Q: The target is snaclec CHH-B subunit beta from Crotalus: DCPSDWSSYEGHCYRVFQQEMTWDDAEKFCTQQHTGGHLVSFRSSEEVDFLVSILKFDLFWMGWRDIWNERRLQWSDGTKVNYKAWSAEPECIVCRATDNQWLSTSCSKTHNVVCKF

The starting antibody Fv is: VH: QVQLQESGAELVRPGASVKLSCKASGYTFTDYRMNWVKQRPGQGLEWIGNINPYNGNTNYNQKFKDKATLTVDKSSNTAYIQLSSPTSEDSAVYYCTRGSDFLDYWGQGTTLTVSA VL: DIQLTQSPALMSASPGEKVTMTCSASSSLRPVYWYQQKPRSSPKPWIYLSKKLASGVPARFSGSGSGTSYSLTISSMEAEDAATYYCQQRTSDPITFGGGTKLELK

A: All structures and binding effects here are computational predictions, with no experimental measurements behind them.

Q: Take phenylalanine in place of H:Thr30 and histidine in place of H:Asp104, with H: and L: marking the antibody's heavy and light chains, each numbered sequentially. My claim is that this variant binds better. Agree or disagree?

A: Disagree; it is predicted to bind worse. Originally, the H:Thr30 backbone hydrogen-bonds to target Gln19, and H:Asp104 to target Gln18. The variant has no reliable pose, so its contacts are unknown. The starting sequence remains the working design.

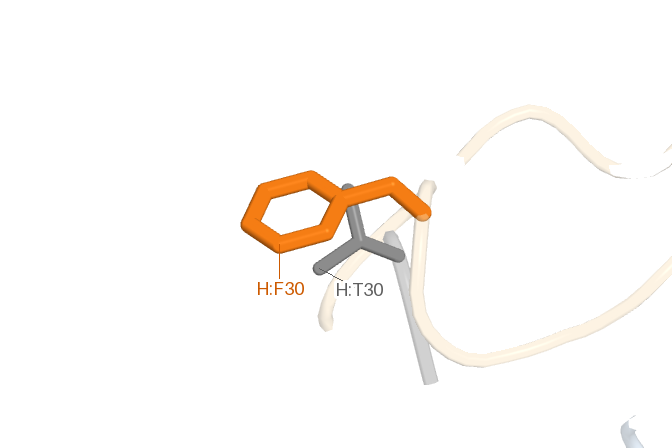
Phenylalanine replacing H:Thr30, with no target residue close enough to draw; close-ups show old side chains gray, new ones orange and target residues blue. Throughout, dashed lines are the polar contacts of just the one model drawn; a bond that most other predictions lack is treated as absent in the text.

Q: Are methionine in place of H:Tyr32 and asparagine in place of H:Ser100 expected to enhance or reduce affinity?

A: They are expected to reduce it. H:Tyr32 rests against target Gln18, while H:Ser100, in CDR-H3, touches target Glu20 and hydrogen-bonds to Gln18 and Asn112. The new pose is uncertain, but losing the ring or enlarging the serine could disturb that fit.

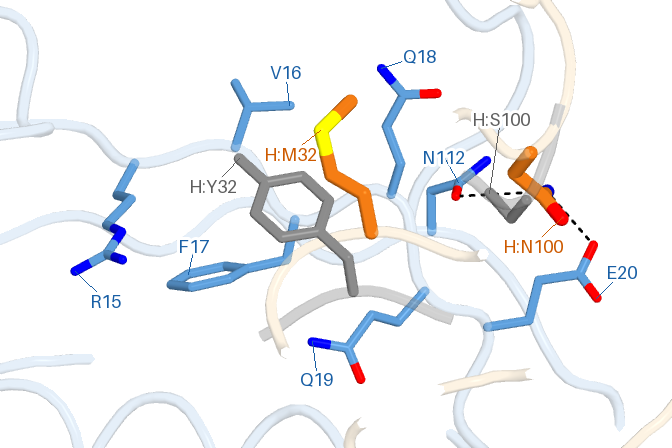
Methionine at H:32 and asparagine at H:100, with target Gln18, Glu20 and Asn112.

Q: Do isoleucine in place of H:Asp31 and aspartate in place of H:Phe102 improve binding, or are they a liability?

A: They are a large predicted liability. H:Asp31 forms a salt bridge with target Arg15, and H:Phe102 lies against target Lys56. No dependable pose emerges; removing both a charge pair and an aromatic surface may be the cause.

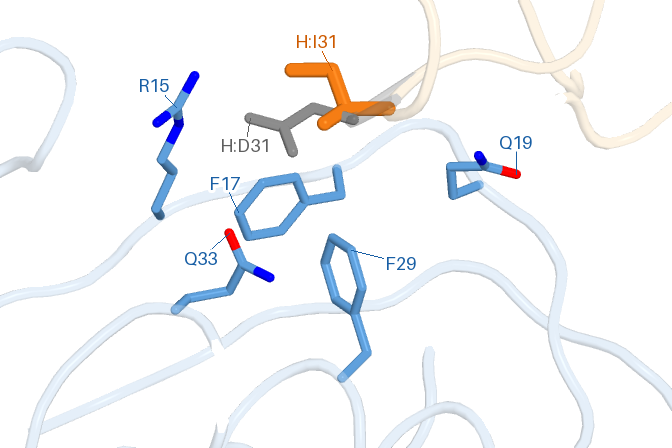
Isoleucine replacing H:Asp31, near target Arg15 and Phe17.

Q: Does binding survive phenylalanine in place of H:Tyr32 and tryptophan in place of L:Arg30?

A: Yes, and it is predicted to improve. H:Phe32 keeps the contact with target Gln18 and adds Phe17. L:Arg30 formed salt bridges with target Asp58 and Asp99 but sat near the like-charged Arg96. Tryptophan gives up those bridges, lies against Asp58 and Thr98, and retains a hydrogen bond to Thr98, although L:Pro31 loses touch with Asp58. Aromatic packing and relief of repulsion may outweigh the losses. Both substitutions enter the working design.

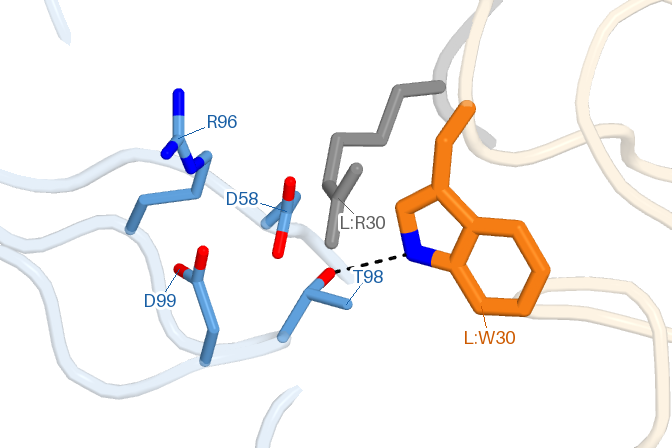
Tryptophan replacing L:Arg30, among target Asp58, Arg96, Thr98 and Asp99.

Q: In your opinion, do phenylalanine in place of H:Gly99 and proline in place of L:Leu49 push affinity up or down?

A: Sharply down, by prediction. H:Gly99 only grazes target Gln18, while L:Leu49 nestles against target Lys56 and Phe57. The variant cannot be placed reliably. A ring may not fit at the glycine, and proline may distort CDR-L2.

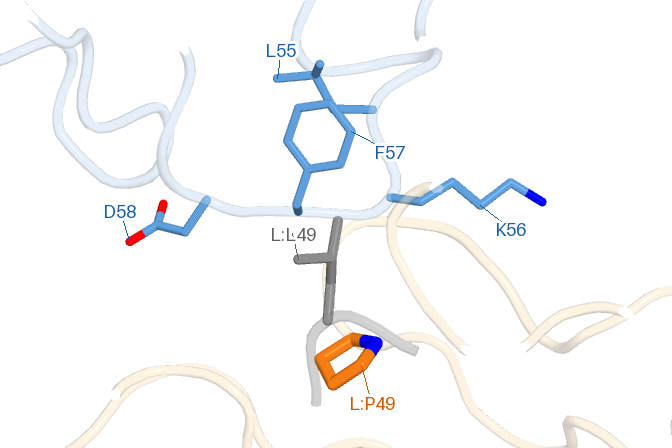
Proline replacing L:Leu49, overlaid on the earlier pose beside target Lys56 and Phe57.

Q: I claim that lysine in place of H:Arg33 and isoleucine in place of H:Tyr54 make a better binder. Agree?

A: Disagree; modelled binding is worse. Lysine gains a salt bridge to target Glu20 but loses the arginine's hydrogen bonds to the Gln18 and Glu20 backbones. Isoleucine keeps the tyrosine's contact with target Phe29 and adds Gln19, but loses Met21 and the hydrogen bond to Gln32. The new charge pair apparently cannot cover these losses.

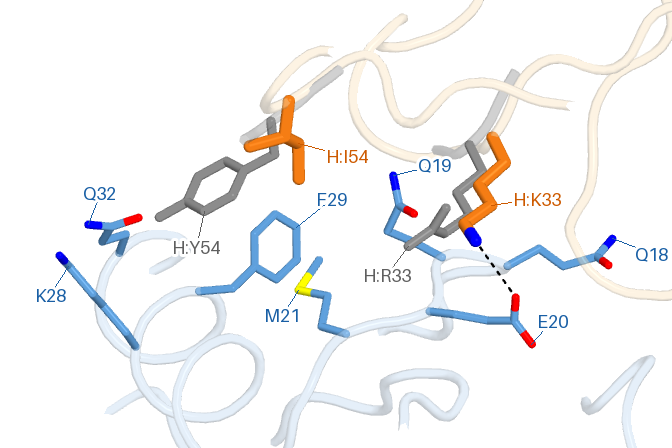
Lysine at H:33 and isoleucine at H:54, with target Glu20, Met21, Phe29 and Gln32.

Q: Should leucine in place of H:Phe32 and tyrosine in place of H:Asn52 enhance or reduce affinity?

A: They are expected to reduce it greatly. H:Phe32 covers target Phe17 and Gln18, and H:Asn52 hydrogen-bonds to target Gln19. With no trustworthy pose, I can only suggest that leucine fits less well than a flat ring, or that tyrosine crowds Gln19.

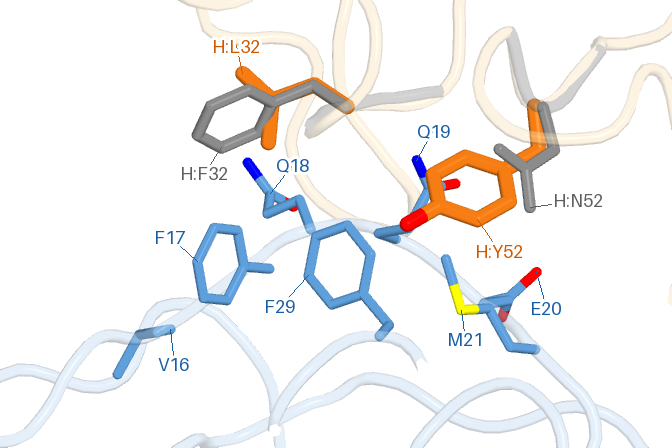
Leucine at H:32 and tyrosine at H:52, overlaid on the earlier pose near target Phe17, Gln18 and Gln19.

Q: Are serine in place of H:Tyr54 and leucine in place of L:Arg90 an improvement or a liability?

A: A severe liability, the predictions say, and the pose is unresolved. Serine is probably too short to span target Met21, Phe29 and Gln32 as the tyrosine does, and leucine cannot reproduce the salt bridge from L:Arg90 to target Glu20.

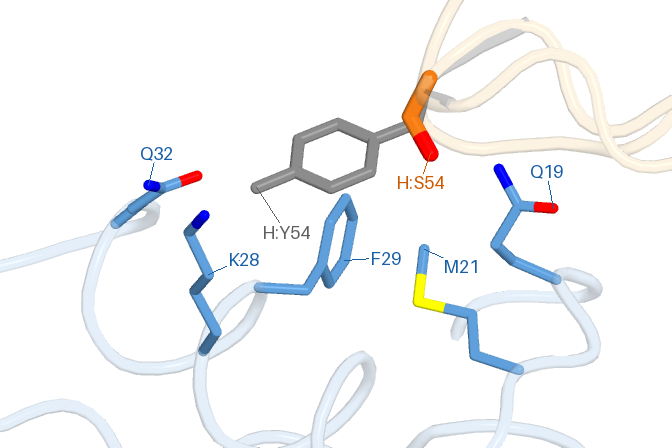
Serine replacing H:Tyr54, overlaid on the earlier pose near target Met21, Phe29 and Gln32.

Q: Does binding survive tyrosine in place of H:Phe32 and phenylalanine in place of H:Leu103?

A: Yes, predicted binding is essentially intact. Tyrosine keeps target Gln18 but loses Phe17, and H:Tyr54 slips off target Met21. Neither residue at H:103 touches the target consistently. This hints that the earlier gain owes more to L:Trp30, though the H:103 substitution clouds the comparison. The working design is unchanged.

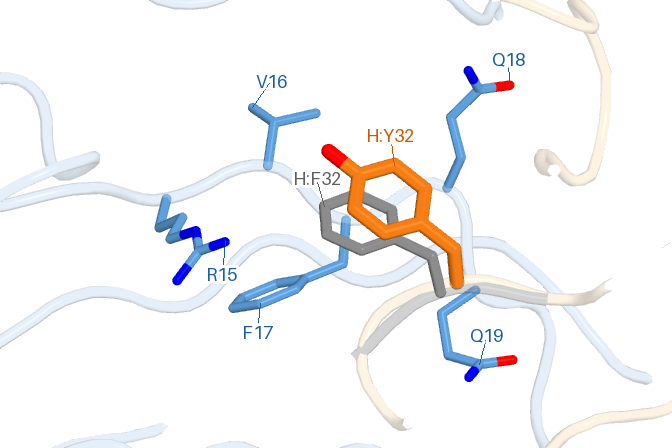
Tyrosine replacing H:Phe32, beside target Phe17 and Gln18.

Q: Which way do leucine in place of H:Gly99 and asparagine in place of H:Ser100 move affinity?

A: Far down, in the prediction. The original pair sits by target Gln18, with the serine also touching Glu20 and hydrogen-bonding to Asn112. The variant's contacts are undetermined, but this stretch of CDR-H3 may have little spare room.

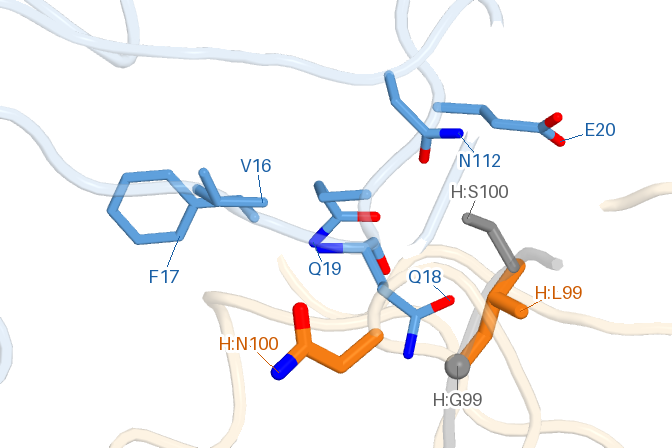
Leucine at H:99 and asparagine at H:100, overlaid on the earlier pose near target Gln18, Glu20 and Asn112.

Q: Claim: phenylalanine in place of H:Tyr54 and leucine in place of H:Ser100 give a better binder. Agree or disagree?

A: Disagree; computed binding is much worse, with no settled pose. Each substitution removes a hydroxyl, from residues that hydrogen-bond to target Gln32 and Asn112 respectively. Those polar partners may be poorly served by hydrocarbon.

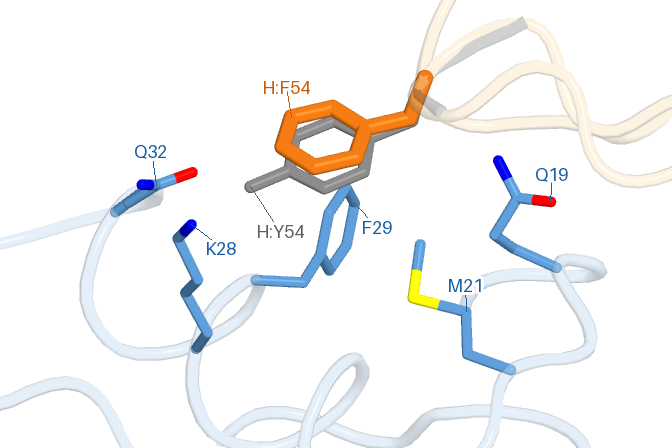
Phenylalanine replacing H:Tyr54, overlaid on the earlier pose near target Met21, Phe29 and Gln32.

Q: Do you expect threonine in place of H:Arg33 and tryptophan in place of H:Phe102 to enhance or reduce affinity?

A: They are expected to enhance it. Threonine keeps the backbone pairing with target Gln18 and, like H:Phe32, gains a backbone hydrogen bond to Gln19. It gives up the arginine's bond to the Glu20 backbone, which H:Asn52 takes over by leaving Gln19. H:Ser100 loses contact with Glu20. Tryptophan keeps the backbone bond to Gln18 and restores packing against target Lys56, which phenylalanine no longer makes in the working design. A snugger CDR-H1 or the broader ring could explain the gain. Both carry forward.

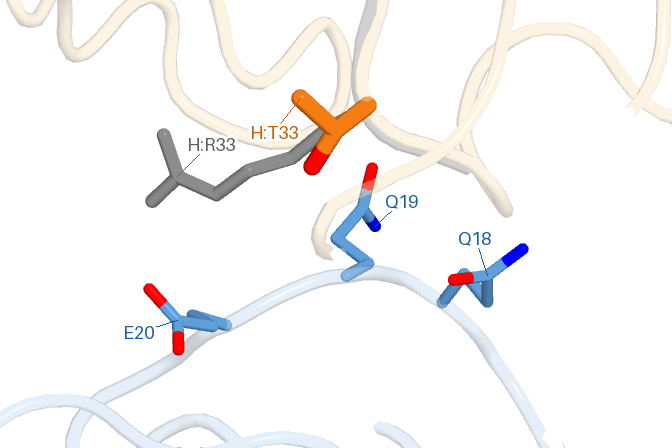
Threonine replacing H:Arg33, along target Gln18, Gln19 and Glu20.

Q: Do asparagine in place of H:Ser100 and aspartate in place of L:Tyr48 help binding or hurt it?

A: They are predicted to hurt it badly. H:Ser100 contacts target Gln18 and Asn112, and the framework residue L:Tyr48 leans on target Lys56. No credible pose results. Aspartate might attract the lysine, but it lacks a ring to support that long side chain, and asparagine may again be too large.

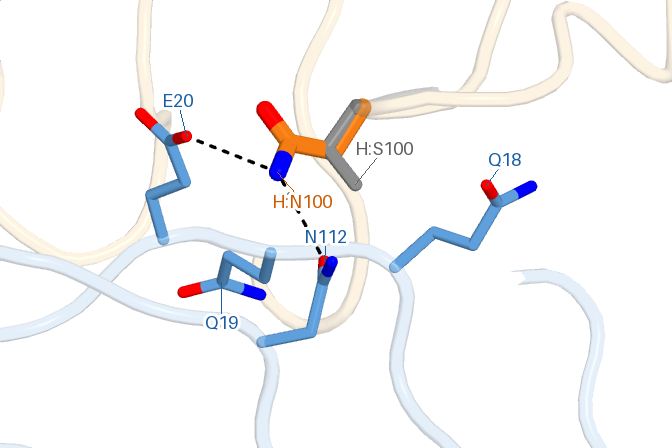
Asparagine replacing H:Ser100, near target Gln18, Glu20 and Asn112.

Q: Does binding stay intact with glycine in place of H:Asp31 and arginine in place of H:Asn55?

A: Yes, and the prediction improves. By now H:Asp31 lies against target Phe17 and Phe29, without its original salt bridge. Glycine removes that charge from aromatic surroundings and pairs backbones with target Gln18. H:Asn55 only brushed target Asp25, whereas arginine forms a salt bridge with it.

Nearby, H:Thr28 gains target Arg15 and Phe17, and H:Tyr54 a backbone bond to Gln19, while H:Phe32, H:Thr33 and H:Asn52 lose their recently gained hydrogen bonds. Either substitution could drive the improvement, and both join the working design.

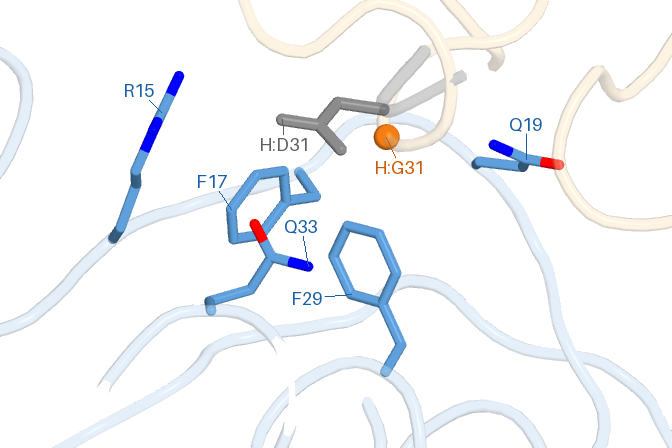
Glycine replacing H:Asp31, near target Arg15, Phe17 and Phe29.

Q: Do aspartate in place of H:Phe32 and tryptophan in place of H:Ser100 push affinity up or down?

A: Steeply down, as modelled. Aspartate trades packing on target Phe17 and Gln18 for a hydrogen bond to the Gln18 backbone. Tryptophan touches Gln18 and hydrogen-bonds to Glu20, but loses Asn112. H:Thr33 and H:Asn52 gain bonds to Gln19, yet H:Thr28 and H:Gly31 lose their contacts. The new bonds seem not to compensate for the disrupted fit.

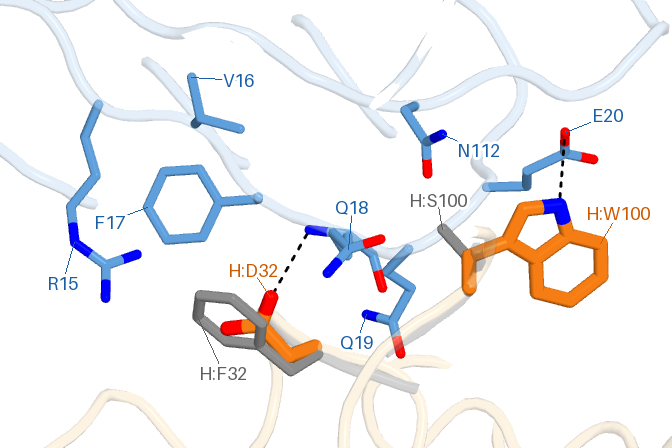
Aspartate at H:32 and tryptophan at H:100, with target Phe17, Gln18, Glu20 and Asn112.

Q: Which design is best overall?

A: The one carrying H:Gly31, H:Phe32, H:Thr33, H:Arg55, H:Trp102 and L:Trp30. It is predicted to bind far better than the start, with moderate confidence in its interface.

Its sequence is: VH: QVQLQESGAELVRPGASVKLSCKASGYTFTGFTMNWVKQRPGQGLEWIGNINPYRGNTNYNQKFKDKATLTVDKSSNTAYIQLSSPTSEDSAVYYCTRGSDWLDYWGQGTTLTVSA VL: DIQLTQSPALMSASPGEKVTMTCSASSSLWPVYWYQQKPRSSPKPWIYLSKKLASGVPARFSGSGSGTSYSLTISSMEAEDAATYYCQQRTSDPITFGGGTKLELK

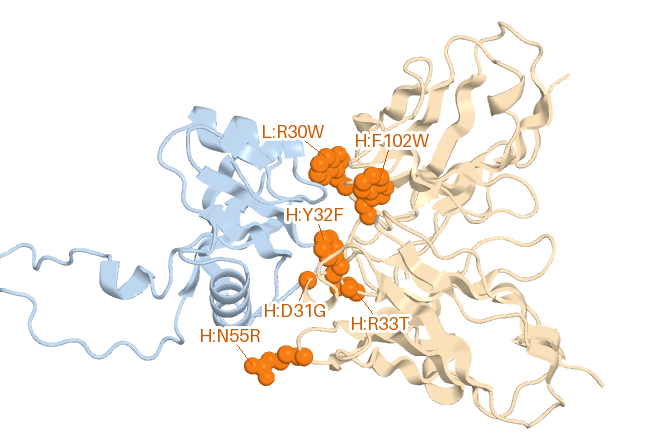
The final complex, with the target pale blue, the binder pale orange and side chains that differ from the start as orange spheres.

Q: What does this target want from a binder?

A: The predictions favor backbone pairing with target Gln18, supplied by small residues at H:31, H:33 and H:100, with H:Ser100 and H:Asp101 also bonding to Asn112. Around that center they favor aromatics: phenylalanine or tyrosine at H:32 by target Gln18, H:Tyr54 against Met21 and Phe29, L:Trp30 against Asp58, and H:Trp102 and L:Tyr48 around Lys56, supported by L:Leu49. Arginines at H:55 and L:90 suit target Asp25 and Glu20.

They disfavor enlarging H:Gly99 or H:Ser100, replacing H:Tyr54, and losing the rings at H:32, H:102 or L:48, especially to aspartate. Since every substitution comes paired with another, these preferences remain inferences.